# Mutating a minibinder against a FAS1-like dehydratase domain

This site on a FAS1-like dehydratase domain-containing protein from Alcaligenaceae poses a mixed chemical problem. A strand edge offers backbone hydrogen bonds, neighbouring helices expose nonpolar side chains, and loops set aromatic rings among polar groups.

Target sequence: MSSLLISKWRESFQIEARQLNAYLASVGGGHPVHSSKELAVRAGFKSTPLPGIQIVGAALAVLTRQMAAFPIKLLDVNSNFLHPILPGDEIHLTWLLDPDSVKETRRYIEGQYTAACELDNAIKAATMHIRLRVVVHG

Starting minibinder, 74 residues: MEVDITVKLKDGTVKRMRFKVKYEDDDEDDFARILSAADDFDFEPGVSVNIRFPGDDVEEVREFLRFLVRLRRR

This is the structural model for those sequences.
């Protein structure tokens, strides 16, 4: 088994309202539902939901930190948003490598990972599937 | 760097967005534009978002990921 591709990683984290607001300021907004509690409530949320892409970025940061020794080429990310995640929710993230997806060449190791973000009571709020390459010769 | 984003809405509608980002001094403005466009759709259950990086641009994709990671830490 390649030691460069971690087979499994689990981590819990939160994104607070301060971090949501900083994200929105950095990207120049996004849909108003993320910044207006009035609009969020009218749309059926208890508060301003986190942008799904912020969740994807946080999840990718967890995985790539575990593989920081080598350059990583991200080929694609497919994300499904299943349940809203609000600021302060505890997010339980699990990354799993598909061992049958691993392909190794002289220049890189390619693999596919799946992730789930679960809230308390095992509510599945988001899933991700990614393809990546770890570059082993520069 | 090329970034292809496909959003599939709950009703089956598919929206496609394509971005070309040159690796120059203004990269963060382009990264912000890409993220803002995707964030217009990513809050309702039943939405899927696919992000593809079809080129061979390793360093630009790493810088995009670092931008995303930095935003989380704030």
């Amino acid at each position: 088994m390649s030691s460069l591709l971690i087979s499994k990683w689990r981590e819990s984290f939160q994104i607070e309202a301060r971090q949501l607001n900083a994200y929105l300021a950095s990207v120049g907004g996004g849909h108003p539902v993320h910044s207006s509690k009035e609009l969020a409530v009218r749309a059926g949320f208890k508060s301003t939901p986190l942008p799904g892409i912020q969740i994807v970025g946080a999840a990718l940061a967890v995985l790539t930190r575990q593989m920081a020794a080598f350059p990583i080429k991200l080929l694609d990310v497919n994300s499904n948003f299943l349940h809203p995640i609000l600021p302060g929710d505890e997010i339980h993230l699990t990354w799993l490598l598909d061992p049958d997806s691993v392909k190794e060449t002289r220049r890189y190791i390619e693999g596919q990972y799946t992730a789930a973000c679960e809230l308390d009571n095992a509510i599945k709020a988001a899933t991700m599937h990614i393809r990546l390459r770890v570059v082993v010769h520069g | 760097m090329e970034v292809d984003i496909t959003v599939k809405l709950k009703d089956g509608t598919v929206k496609r967005m394509r971005f070309k980002v040159k690796y120059e001094d203004d990269d963060e403005d382009d990264f912000a534009r890409i993220l803002s466009a995707a964030d217009d759709f990513d809050f309702e259950p039943g939405v899927s978002v696919n992000i593809r990086f079809p080129g061979d641009d390793v360093e630009e994709v790493r810088e995009f990921l670092r931008f995303l990671v930095r935003l989380r830490r704030r």

All structures and effects on binding described here are computed, not measured.

Initially, the binder's third strand pairs with the target edge from L75 to F81. Its first helix meets target Y23, V27 and I53, and its second covers target G57, L60 and A61. Each mutant is made from and compared with the baseline, the best design so far.

## F53P and D57S

The binder receives F53P and D57S, and predicted binding declines sharply. Binder F53 normally rests against target L74 and shares a backbone hydrogen bond with L75, while binder D57 only grazes target K73. The mutant cannot be placed reliably. Proline lacks an amide hydrogen and may disrupt the pairing, although neither mutation is isolated.

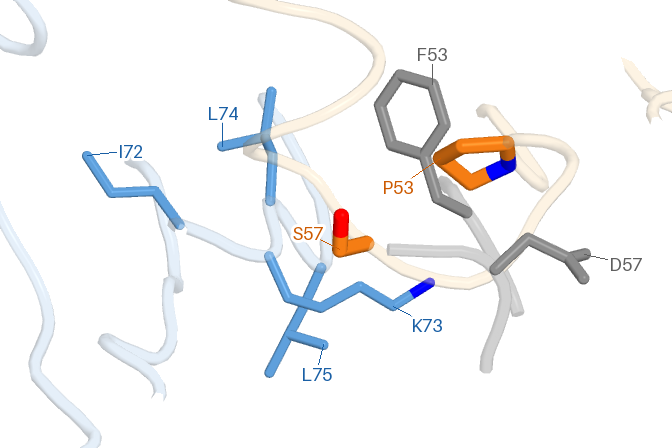
F53P and D57S overlaid on the earlier pose, with old side chains gray, new ones orange and target I72 to L75 blue. These views use one predicted model apiece and draw its polar contacts as dashes; some don't hold up in repeat predictions, and the text doesn't count them.

## P45V

Modelled binding after P45V is greatly reduced. Binder P45 touches target L82 just ahead of the pairing strand, and with valine no dependable complex emerges. Since both residues are nonpolar, the loss may lie in proline's restraint of the loop.

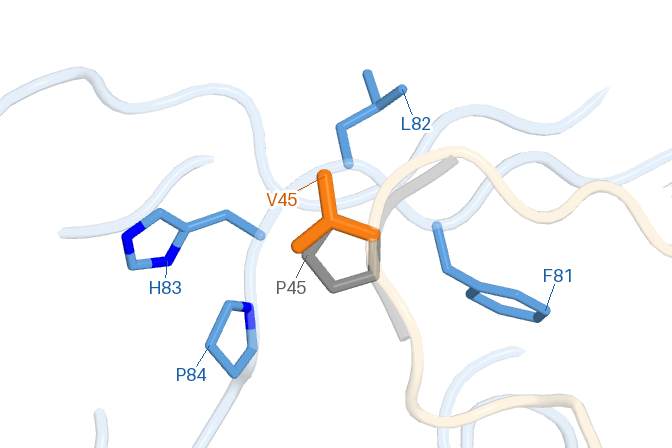
P45V beside target F81, L82, H83 and P84.

## F43N and V61Y

The F43N/V61Y mutant is modelled as a far weaker binder. In the baseline, binder F43 nestles among target H31, V33, H34 and F45, and binder V61 meets target L74. The mutant's placement is uncertain; lost aromatic packing or crowding by tyrosine could be responsible.

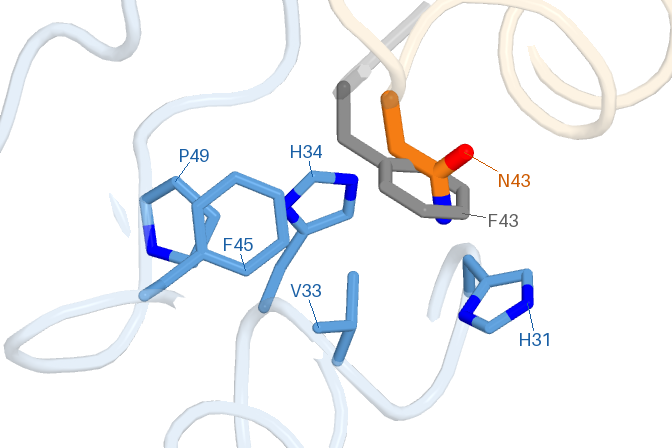
F43N among target H31, V33, H34 and F45.

## I51T and G55A

Introducing I51T and G55A brings a steep predicted decline. Binder I51 and G55 form backbone hydrogen bonds with target V77 and K73 respectively, but the mutant has no trustworthy pose. A more polar strand or a less flexible loop might disturb this alignment.

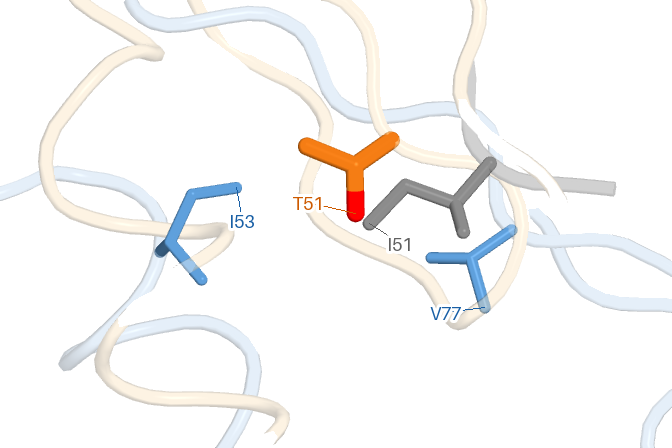
I51T overlaid on the earlier pose, near target I53 and V77.

## F43W and F53P

Computed binding after F43W and F53P is much reduced. The replaced rings contact the target's H31 region and L74 respectively, and the new contacts cannot be assigned. F53P recurs from an earlier unfavourable pair, making it the suspect without clearing tryptophan.

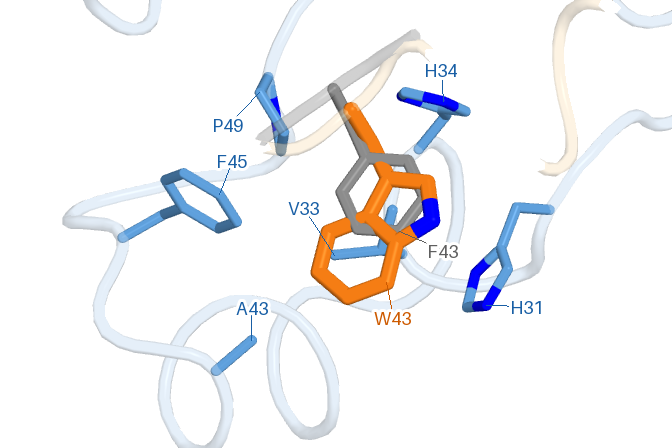
F43W near target H31, V33, H34 and F45.

## F53M

The F53M mutant appears far weaker in the model, and no convincing complex forms. Methionine could still make the backbone bond to target L75, so the ring itself probably matters, by covering target L74 or supporting the binder's loop. Proline also removes that ring.

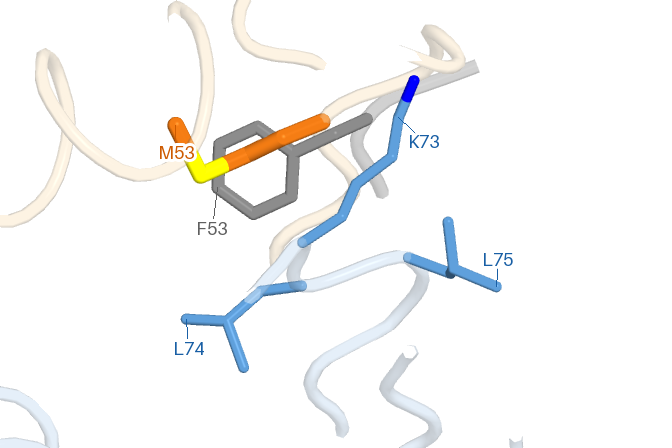
F53M beside target K73, L74 and L75.

## L35E and R74Q

With L35E and R74Q, the predicted outcome is a large decline. Binder L35 lies against target V27, whereas terminal R74 merely skims target Q19, A22 and S26. The mutant docks ambiguously. Placing a carboxylate against nonpolar surface is a plausible cost, though untested alone.

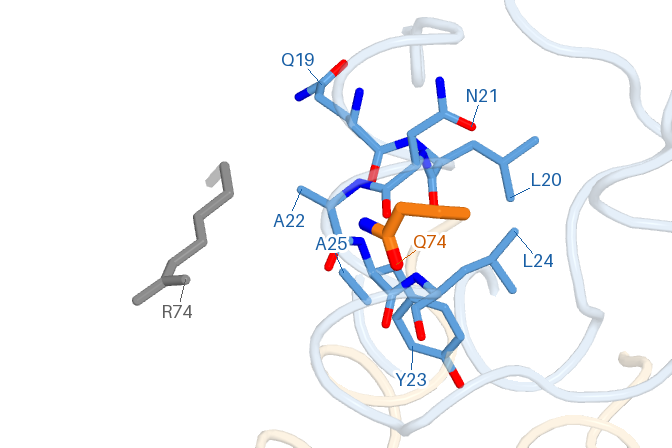
R74Q overlaid on the earlier pose, near target Q19, A22 and Y23.

## V14E and L71R

Predicted binding after V14E and L71R is reduced. Binder position 14 makes no lasting target contact with either side chain. Binder L71 leans on target Y23, and arginine gives this up without finding a stable partner. Binder D40 also loses its bond to the target H31 backbone. These losses may outweigh new contacts with target S79 and G57, and the starting design remains the baseline.

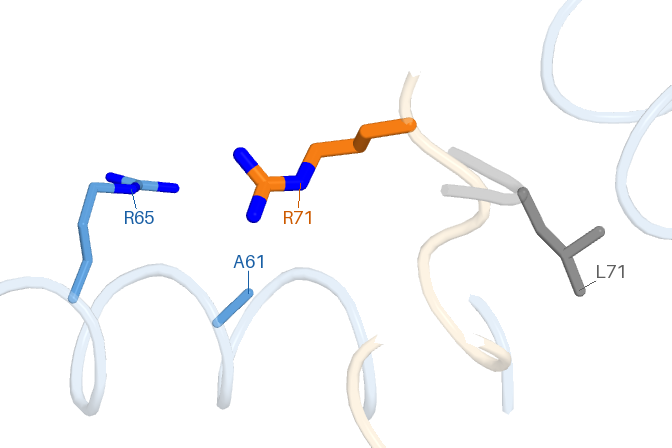
L71R with the old binder overlaid on the new pose, near target A61 and R65.

## F43W

The F43W mutant is modelled as a stronger binder and becomes the baseline. Tryptophan contacts the same target residues as phenylalanine: H31, V33, H34 and F45. Its larger ring probably covers this partly aromatic patch more fully. The result also points to F53P as the liability in their earlier pairing.

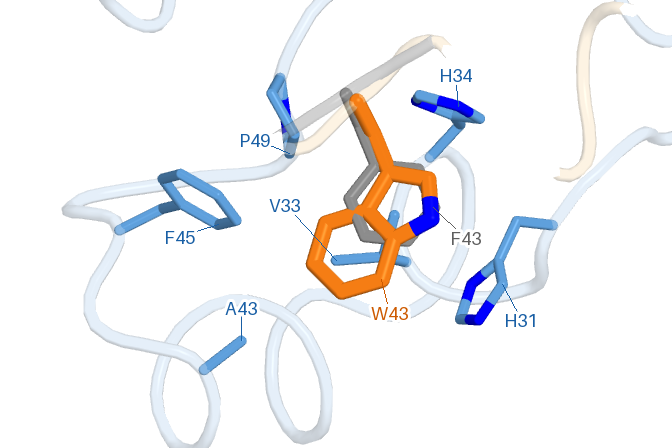
F43W among target H31, V33, H34 and F45.

## N50L and R74Q

Adding N50L and R74Q improves predicted binding, and both are carried forward. Binder position 50 trades a hydrogen bond to the target V77 backbone for packing against N78. Binder Q74 remains peripheral, and binder R72 loses its backbone bond to target Q19. Better strand packing or less positive charge near target R18 could explain the gain.

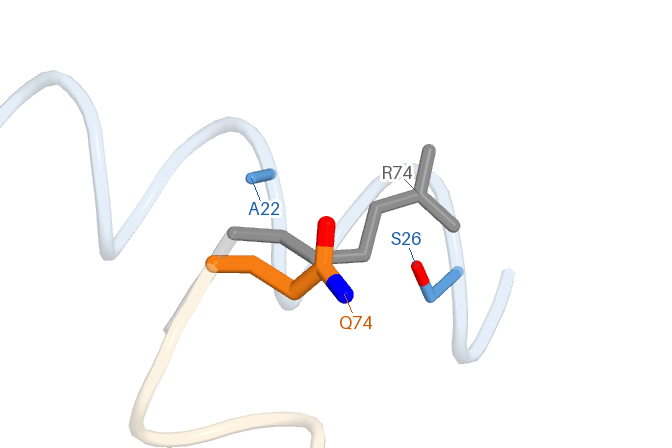
R74Q beside target A22 and S26.

## L35F and D39F

Expected binding after L35F and D39F falls sharply. In the binder's first helix, F35 reaches target I53 as well as V27. Binder F39 contacts target Y23, V27, P51 and I53, but forfeits the hydrogen bonds to Y23, H31 and H34. Binder S36 and N-terminal-helix neighbour D40 also lose bonds to the target backbone, suggesting that the bulky rings displace the helix.

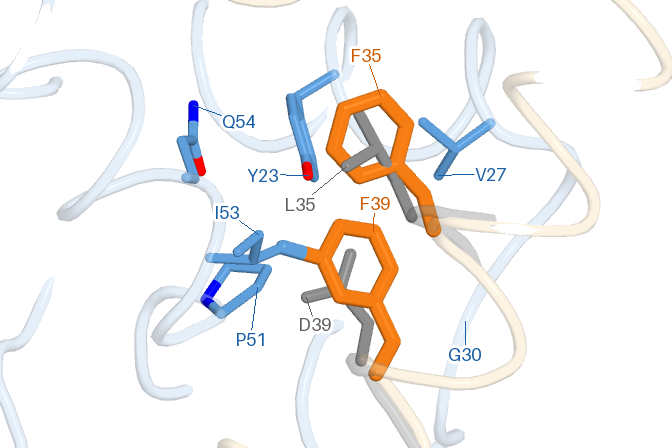
D39F and L35F near target Y23, V27, P51 and I53.

## G46I and V58D

The G46I/V58D mutant is predicted to bind far more weakly. Binder D58 gains a salt bridge with target K73, but binder I46 only touches target F81, where glycine made a backbone hydrogen bond. Bonds to target G30 and H31 also disappear. The new charge pair apparently cannot offset the disturbed backbone contacts.

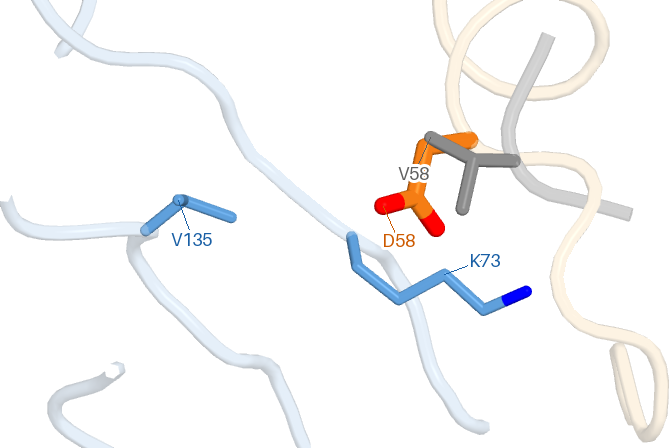
V58D beside target K73 and V135.

## D40N and R72S

The mutations D40N and R72S give a large predicted improvement and enter the baseline. Binder N40 preserves aspartate's contacts with target G30 and H31. Binder R72 touches target A58 but sits near the positively charged R65. Serine removes that likely repulsion, fits against target Q54, G57 and A58, and hydrogen bonds with Q54. The contacts suggest a larger role for R72S, but no mutant separates the pair.

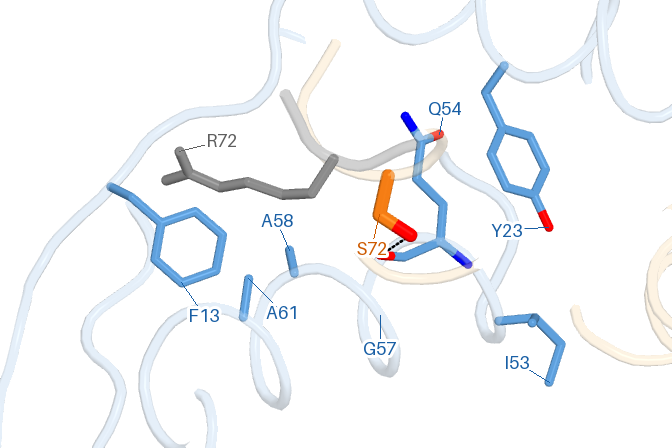
R72S near target Q54, G57 and A58.

## D57G and V69I

Computed binding after D57G and V69I is essentially unchanged, so neither is kept. Binder G57 gains a backbone hydrogen bond to target K73, while binder I69 covers target L60 and A61 just as valine does. The contacts do not explain why the added bond brings no benefit.

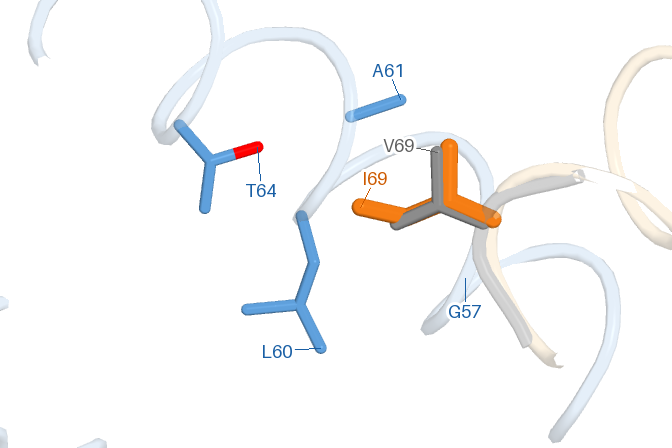
V69I near target G57, L60, A61 and T64.

## D39T and L71V

Modelled with the target, the D39T/L71V mutant is a stronger binder and replaces the baseline. Binder T39 retains hydrogen bonds to target Y23 and H31, loses that to H34, and adds packing against G30 and P51. Binder V71 keeps leucine's contacts with target Y23 and S26. A small, neutral hydroxyl side chain may suit this partly nonpolar spot better than a carboxylate, though valine could also contribute.

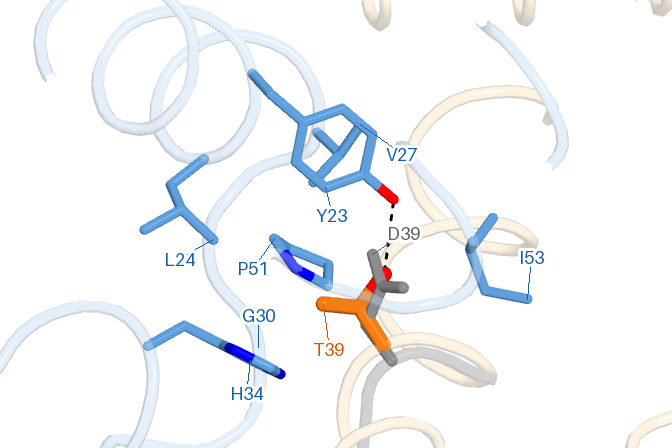
D39T among target Y23, G30, H34 and P51.

## D42V and L50Y

Making D42V and L50Y leaves predicted binding about the same, and the baseline stands. Binder D42 hydrogen bonds with target H34 and the backbone of G52 and I53. Valine instead contacts target H31, V33 and F45, while binder W43 moves from that patch to target G52 and I53. Binder Y50 keeps the contact with target N78 and adds a hydrogen bond to D76. These rearrangements may compensate for the lost aspartate.

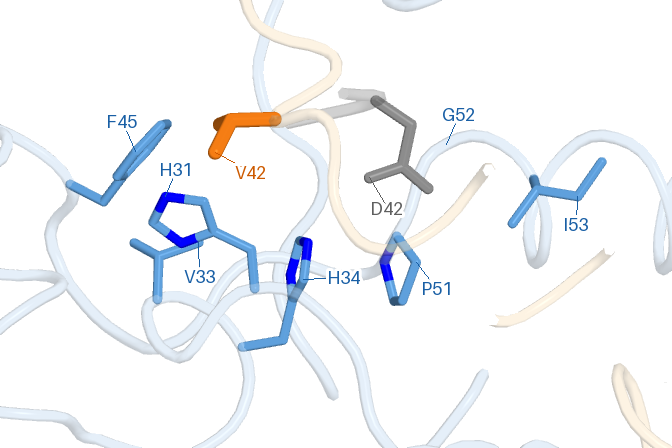
D42V near target H31, V33, F45, G52 and I53.

## The resulting design

The best design carries D39T, D40N, F43W, N50L, L71V, R72S and R74Q. It is predicted to bind far better than the start, with a confidently modelled interface.

Final sequence: MEVDITVKLKDGTVKRMRFKVKYEDDDEDDFARILSAATNFDWEPGVSVLIRFPGDDVEEVREFLRFLVRVSRQ

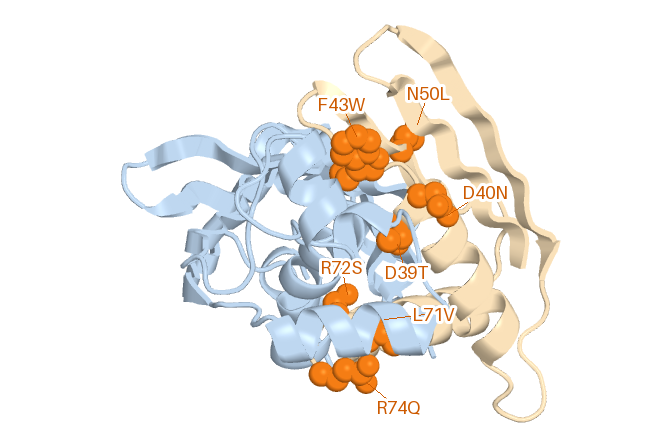
The final complex, with the target pale blue, the binder pale orange and side chains that differ from the start as orange spheres.

## What the predictions favour

The predictions favour a binder whose backbone, from G46 to F53, pairs with target F81, S79, V77 and L75. Single mutations support proline at binder position 45, phenylalanine at 53 against target L74, and tryptophan at binder position 43 against target H31, V33 and F45.

Paired mutations suggest further preferences in the binder: compact, neutral hydrogen-bonding residues at 39 and 40, serine at 72, and aliphatic side chains at 35, 50 and 71. Binder L65, L68 and V69 cover the target helix from G57 to T64.

The clearest changes to avoid are those removing the binder's P45 or F53 ring. Less certainly, the predictions disfavour charge at binder positions 35 and 71, bulky rings at 35 and 39, a branched residue at 46, and positive charge near target R65. Extra packing or a salt bridge does not appear to pay when it disrupts the hydrogen bonds around target G30 and H31.